# Nanobody variants against a Rhodoblastus acyl carrier protein

The starting design was a 119-residue nanobody seated against helices and adjoining loops of an acyl carrier protein from Rhodoblastus. All structures and outcomes described here were computed, and none was confirmed by experiment.

Target: MTSAPNDQQSMVNDILDVIATEGMISREKLQDDATIESLGLKSIDIVMILTAIEEKFDVYIPMDGSFQEAKDLKGLVEAISAHILKEKTEK

Starting design: QVQLQESGGGLVQAGGSLRLSCAASGFTINSGLMGWYRQAPGKEREFVAWITRKGGTMYADSVKGRFTISRDNAKNTVYLQMNSLKPEDTAVYYCARIVRESGELLYYWGQGTQVTVSS

Predicted structure:
Amino acid sequence: MTSAPNDQQSMVNDILDVIATEGMISREKLQDDATIESLGLKSIDIVMILTAIEEKFDVYIPMDGSFQEAKDLKGLVEAISAHILKEKTEK
Amino acid sequence: QVQLQESGGGLVQAGGSLRLSCAASGFTINSGLMGWYRQAPGKEREFVAWITRKGGTMYADSVKGRFTISRDNAKNTVYLQMNSLKPEDTAVYYCARIVRESGELLYYWGQGTQVTVSS
Repeated sequence: MTSAPNDQQSMVNDILDVIATEGMISREKLQDDATIESLGLKSIDIVMILTAIEEKFDVYIPMDGSFQEAKDLKGLVEAISAHILKEKTEK
Repeated sequence: QVQLQESGGGLVQAGGSLRLSCAASGFTINSGLMGWYRQAPGKEREFVAWITRKGGTMYADSVKGRFTISRDNAKNTVYLQMNSLKPEDTAVYYCARIVRESGELLYYWGQGTQVTVSS
């Protein structure tokens, strides 16, 4: 198993696991078309998710802006994933 | 025992400034989510600001650009700098520690400090 071409997918899976845990959402509800509203996620839940991501990936995450403006799960995951990659390449 | 003690409230004219402090004991303030909430008479307690373990911050839209949350880890104290105060900022301000335990959000509150902004 090589991690290089799949590192982003492994990170996405880790992000989804954090979302499920911190949001108290079954993993199977985390579908591509899920919305932040349909999952019942509030701003506090987003902050708690981002805080757990900071710990898991050892990165700093600004808590305002694009993460709180996400309307669906896909957008939130993409924003988190992009941010982690940016933080790690700028180290 | 988790304890939070707010101070720094008072009466101030519109346009003025106040700095609130929240001294914490029984835990370290950079071990979890800390925040400020406020409650005006007849209203529900509402979010004002959060500061995370790594120092990330978030603000309610109504205070963004006017209020700043910060902390001093050596003093185990969280601050809220409130500038350009308006009468609608009048409320009791509460410091909070927020943690998720057993899948549930738990809030630990201070006793609050009154802020009154007169026009």

Residues are numbered sequentially along each chain, not by an antibody scheme. The binder's Leu33 (CDR1), Trp50 (CDR2), Ile98 and Leu105 (both CDR3) covered a hydrophobic helical patch formed by target Ile44, Val47 and Met48. In CDR2, Thr52 and Met58 met target Met63, while Arg53 and Lys54 faced the target's acidic Glu54, Glu55 and Asp58. From CDR3, Arg100 reached target Glu22 and Asp45.

## Arg53Gln and Lys54Arg

Binder Arg53 lay against target Thr51 and formed a salt bridge with Glu55, while binder Lys54 touched target Glu54 and Val59 and paired with Asp58. Arg53Gln and Lys54Arg were modeled together and appeared to enhance binding, so both were carried forward.

Gln53 lost the salt bridge and only grazed target Thr51, which binder Thr52 now contacted. Arg54 kept the pairing with target Asp58 and added hydrogen bonds to the backbone of Glu54 and Val59. These bonds may explain the gain, although the two changes were not separated.

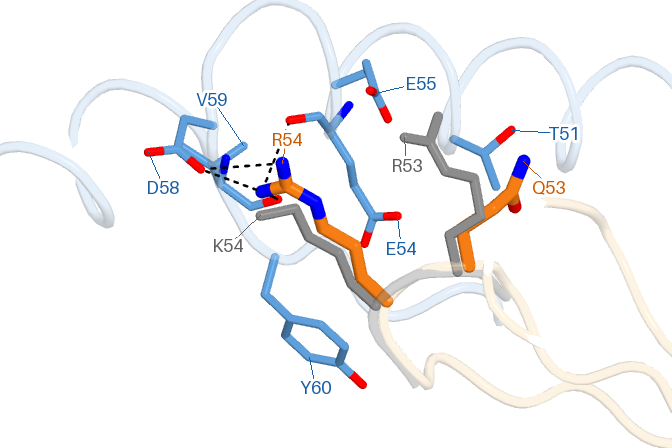
Arg53Gln and Lys54Arg, with old side chains in gray, new ones in orange, and target residues, including Thr51, Glu54, Asp58 and Val59, in blue. These views use one predicted model apiece and draw its polar contacts as dashes; the text counts only contacts that most of the models share.

## Met58Gly

Binder Met58 rested against target Gln68. Met58Gly was predicted to render the binder far less potent than the best design so far.

Glycine made only glancing contact with target Met63 and Asp64, and binder Arg54 lost its hydrogen bond to target Glu54. Removing the side chain probably cost buried surface and may have loosened CDR2.

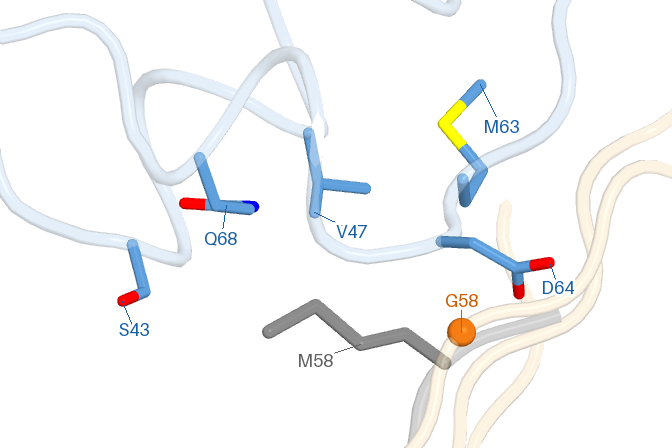
Met58Gly beside target Met63, Asp64 and Gln68.

## Arg100Trp

Binder Arg100 formed salt bridges with target Glu22 and Asp45 and a hydrogen bond to the Glu22 backbone. With Arg100Trp introduced, binding was expected to weaken sharply.

The binder could not be placed reliably on the target. Tryptophan lacks a positive charge, and its bulk presumably could not replace arginine's attraction to the acidic groups.

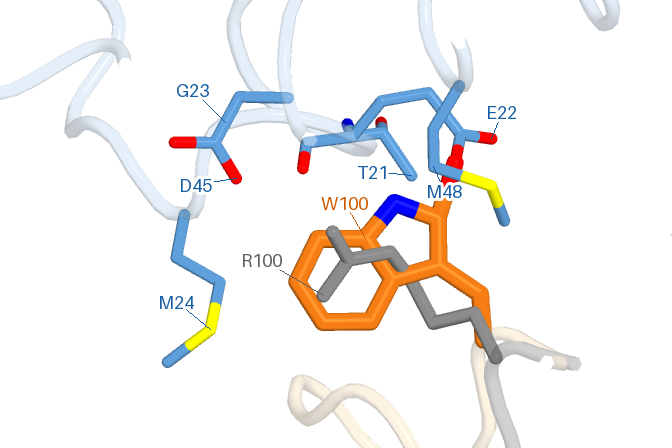
Arg100Trp with target Glu22, Met24 and Asp45.

## Trp50Gly

The ring of binder Trp50 covered target Ser43, Ile44 and Val47. Computed affinity following Trp50Gly turned out much lower.

Gly50 made no lasting contact. Binder Met58 shifted from target Gln68 to Val47 and Met63, and binder Arg54 lost its hydrogen bond to target Glu54. The loss of a broad nonpolar cover for the helix was the likely cause.

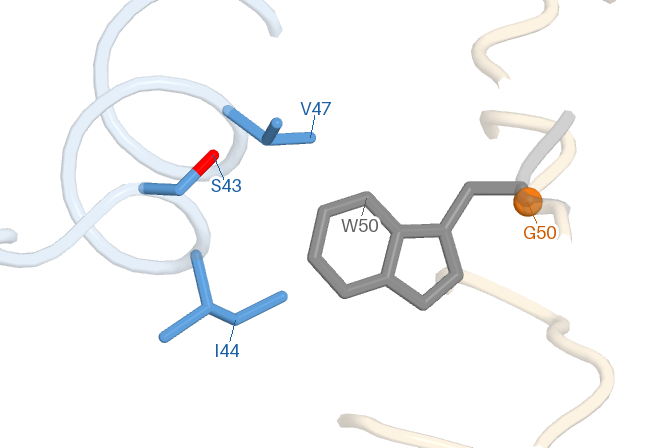
Trp50Gly opposite target Ser43, Ile44 and Val47.

## Glu104Pro

Glu104, in the binder's CDR3, had no persistent contact with the target. Introducing Glu104Pro increased the predicted affinity, and the change was kept.

Proline merely brushed target Met24, and binder Arg100 lost its salt bridge to target Asp45, so the contacts did not explain the gain. Proline may have stiffened the loop, or removing a negative charge may have eased repulsion from an acidic surface.

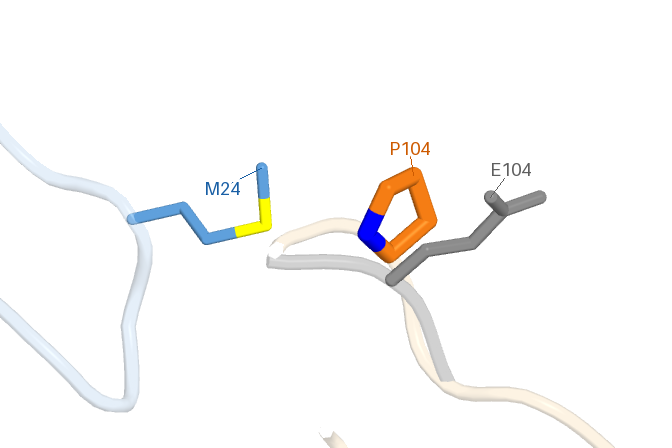
Glu104Pro near target Met24.

## Arg54Tyr and Gly56Tyr

Binder Arg54 now paired with both Glu55 and Asp58 of the target and retained its hydrogen bonds, while binder Gly56 lightly touched target Tyr60 and Met63. When modeled, Arg54Tyr with Gly56Tyr appeared to impair binding severely.

No dependable arrangement of the complex emerged. Lost charge at binder position 54, crowding at 56, or both could have been responsible.

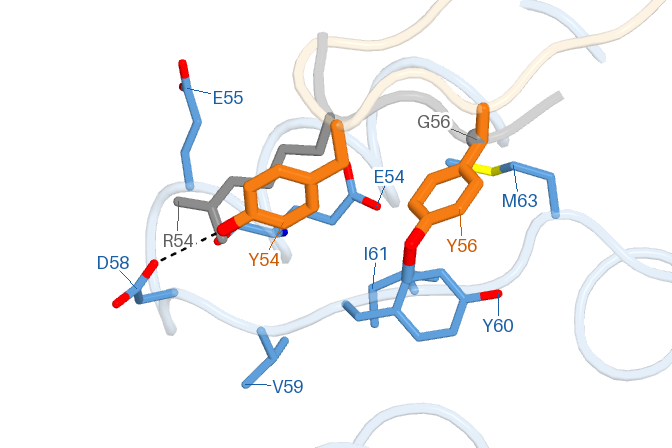
Arg54Tyr and Gly56Tyr with target Glu54, Glu55, Asp58, Tyr60 and Met63.

## Arg100Tyr

Binder Arg100 held target Glu22 by a salt bridge and a hydrogen bond to its backbone, and also lay along Met24. Arg100Tyr rendered the modeled binder much less potent than the best design so far.

The nanobody adopted a different pose, with Tyr100 against target Ala82, Leu85, Lys86 and Thr89. As with tryptophan, a neutral ring seemed unable to hold CDR3 at its acidic site.

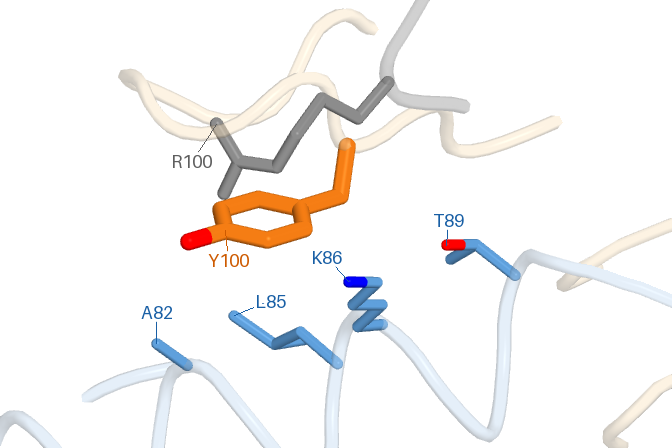
Arg100Tyr with target Ala82, Leu85, Lys86 and Thr89, the old binder laid onto the new pose.

## Arg54Tyr and Arg100Tyr

Binder Arg54 engaged the target around Glu55 and Asp58, and binder Arg100 engaged target Glu22. With Arg54Tyr and Arg100Tyr both introduced, binding was predicted to weaken greatly.

The binder's placement was uncertain, plausibly because both charged attachments were gone. Since Arg100Tyr alone had been very costly, the share due to Arg54Tyr could not be judged.

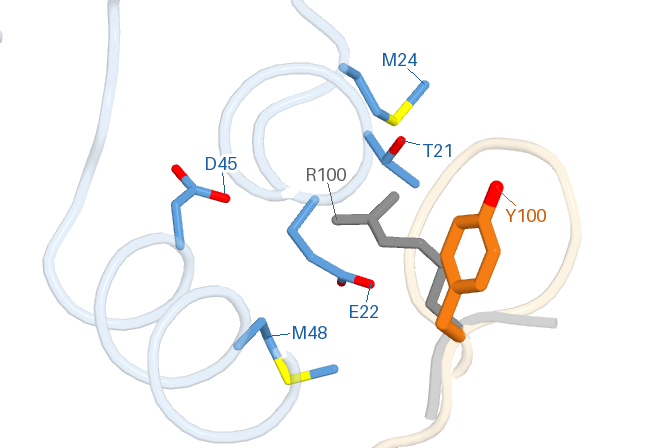
Arg100Tyr near target Glu22, Met24 and Asp45, the variant laid onto the earlier design's pose.

## Arg54Leu

Besides its salt bridges, binder Arg54 donated hydrogen bonds to the backbone of target Glu54 and Val59. Predicted affinity following Arg54Leu turned out far lower.

Leucine still touched target Glu54 but made none of these polar interactions, and binder Thr52 lost contact with target Thr51. This single change suggested that the site depended on charge and hydrogen bonding, for which nonpolar contact was a poor substitute.

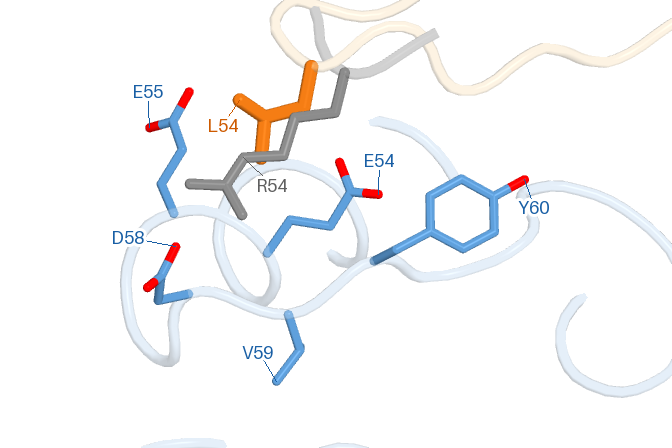
Arg54Leu among target Glu54, Glu55, Asp58 and Val59.

## Met58Lys and Tyr107Leu

Binder Met58 contacted target Gln68, and Tyr107 in CDR3 just reached target Ile44. Introducing Met58Lys with Tyr107Leu decreased the computed affinity.

Lys58 stayed against target Gln68 and gained a salt bridge with Asp64, while Leu107 had no stable contact. The new ion pair may not have repaid the cost of stripping water from lysine, or the tyrosine may have supported CDR3; the paired changes left this open.

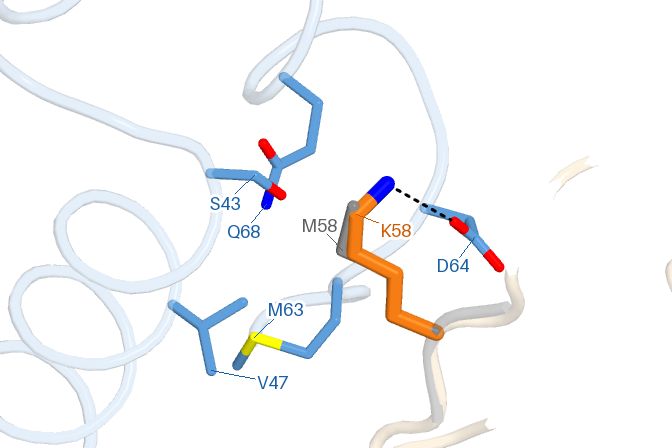
Met58Lys beside target Met63, Asp64 and Gln68.

## Thr52Ser

Binder Thr52 touched both Thr51 and Met63 of the target. Thr52Ser was modeled and appeared to impair binding.

Serine kept the contact with target Met63 but lost Thr51. Because it retains the hydroxyl and lacks only a methyl group, that methyl probably contributed to a close fit.

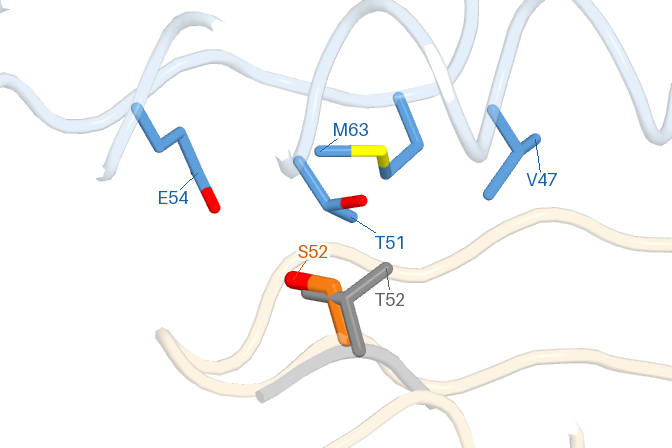
Thr52Ser with target Val47, Thr51, Glu54 and Met63.

## Leu105Met and Tyr107Asn

Binder Leu105 sat on target Ile44 and Met48, with binder Tyr107 at the fringe of the same isoleucine. Leu105Met with Tyr107Asn was predicted to make the binder far less potent than the best design so far.

Met105 reached the same partners, Asn107 held none, and binder Thr52 parted from target Thr51. These modest differences did not readily explain so large a loss. A more flexible side chain at 105 or lost aromatic support at 107 could each have contributed.

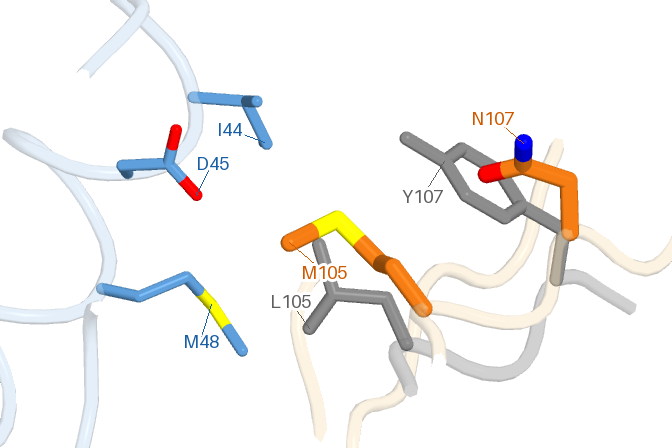
Leu105Met and Tyr107Asn near target Ile44, Asp45 and Met48.

## Arg54Lys and Met58Tyr

Binder Arg54 bonded to the target's backbone and to Glu55 and Asp58, while binder Met58 leaned on target Gln68. With Arg54Lys and Met58Tyr introduced, binding was expected to stay about the same, and neither change was kept.

Lys54 paired with target Asp58 and touched Glu54, Val59 and Tyr60, but lacked the hydrogen bonds and the bridge to Glu55. Tyr58 spread across target Ser43, Met63 and Gln68. A loss at one position may have offset a gain at the other, or both may have been nearly neutral.

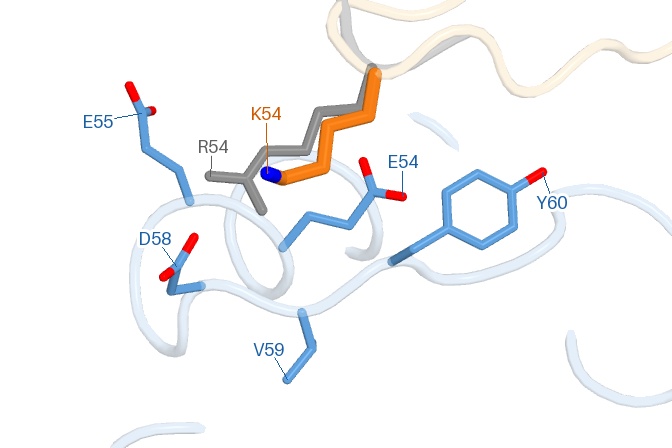
Arg54Lys among target Glu54, Glu55, Asp58, Val59 and Tyr60.

## Met58Leu

Target Gln68 remained the partner of binder Met58. Modeled affinity following Met58Leu turned out higher, making this the best design so far.

Leucine contacted target Met63 as well as Gln68, and binder Gln53 settled against target Thr51. A branched, less flexible side chain probably fitted this surface better, consistent with the need for bulk that glycine had suggested.

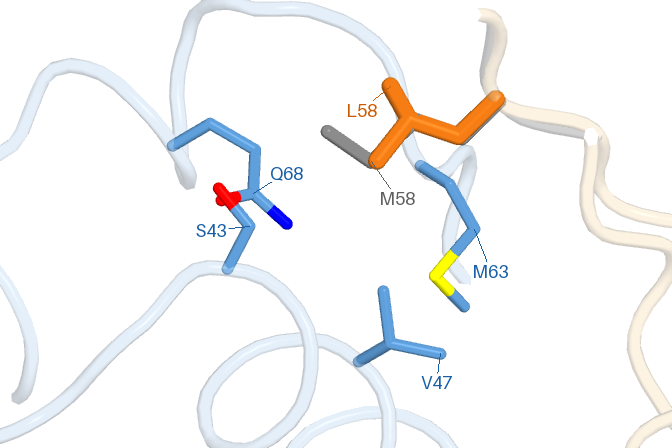
Met58Leu with target Ser43, Val47, Met63 and Gln68.

## Gln53Gly

Binder Gln53 now rested on target Thr51. Introducing Gln53Gly decreased the predicted affinity.

Glycine scarcely reached target Glu54. Hydrogen bonds appeared from binder Gly32 to target Glu55 and from binder Thr52 and Arg54 to target Glu54. However, Thr52 left target Thr51, and Arg54 lost its salt bridge to target Glu55 and its close packing with Asp58. The new bonds apparently did not compensate.

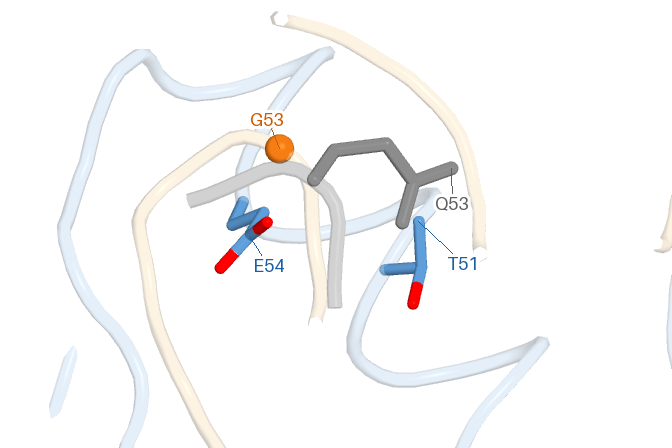
Gln53Gly beside target Thr51 and Glu54.

## Gln53Leu and Arg100Tyr

Binder Gln53 contacted target Thr51, and binder Arg100 contacted target Glu22 and Met24. Modeled together, Gln53Leu and Arg100Tyr appeared to impair binding greatly.

No trustworthy binding geometry was found. Losing Arg100 was probably enough to explain this, so the design said little about leucine at binder position 53.

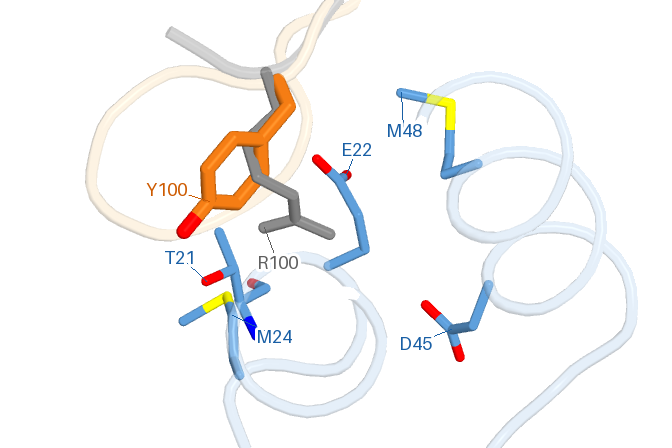
Arg100Tyr with target Glu22, Met24 and Asp45, the variant superimposed on the earlier design's pose.

## Thr52Met

Binder Thr52 lay against target Thr51 and Met63. Thr52Met was predicted to render the binder less potent than the best design so far.

Methionine reached target Val47, Leu50 and Met63, but both it and binder Gln53 lost their hold on target Thr51. Together with the serine result, this suggested that a snug fit at that threonine mattered more than a longer hydrophobic reach.

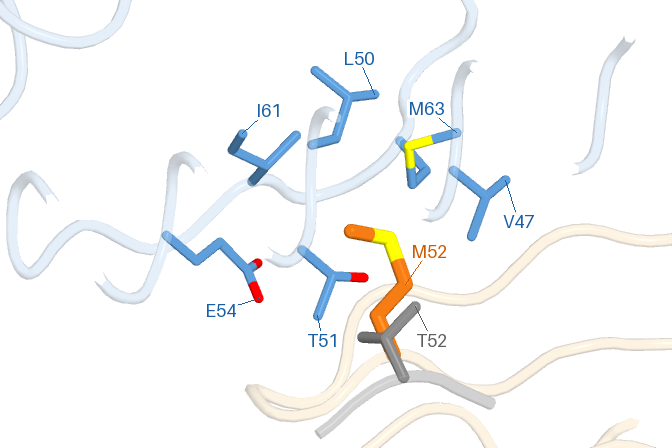
Thr52Met among target Val47, Leu50, Thr51 and Met63.

## Arg53Gln, Lys54Arg, Met58Leu and Glu104Pro together

The best design overall carried these four changes. Its predicted binding was far better than that of the starting design, and its interface was modeled with confidence.

Final design: QVQLQESGGGLVQAGGSLRLSCAASGFTINSGLMGWYRQAPGKEREFVAWITQRGGTLYADSVKGRFTISRDNAKNTVYLQMNSLKPEDTAVYYCARIVRESGPLLYYWGQGTQVTVSS

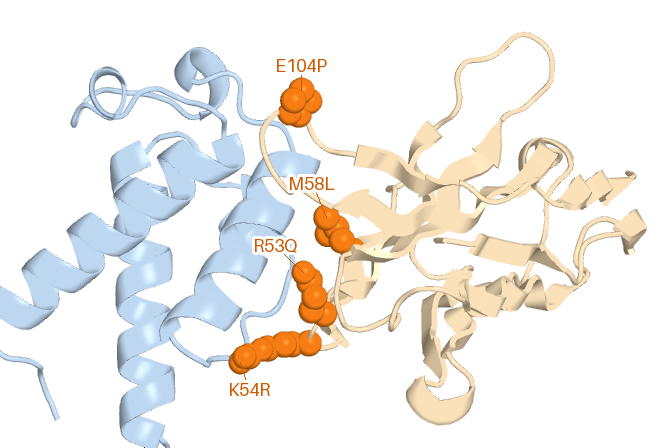
The whole final complex, with the target in pale blue, the binder in pale orange, and side chains that differ from the start as orange spheres.

## What this target wants from a binder

The predictions favored a hydrophobic center held by two positive charges. At the center, binder Leu33, Trp50, Ile98 and Leu105 covered target Ile44, Val47 and Met48, and the bulk of Trp50 appeared important. Binder Arg100 held target Glu22, while binder Arg54 engaged target Glu55 and Asp58, each also bonding to the target's backbone. Lysine at binder position 54 matched arginine when accompanied by Met58Tyr.

Around these binder positions, the models preferred threonine at 52 and glutamine at 53 against target Thr51, leucine at 58 against target Met63 and Gln68, and proline over glutamate at 104. They disfavored aromatic replacements at 100, the uncharged residues tried at 54, glycine at 50, 53 or 58, and either serine or methionine at 52. Both designs that replaced binder Tyr107 also lost predicted affinity, so retaining it is prudent, although its effect was never isolated.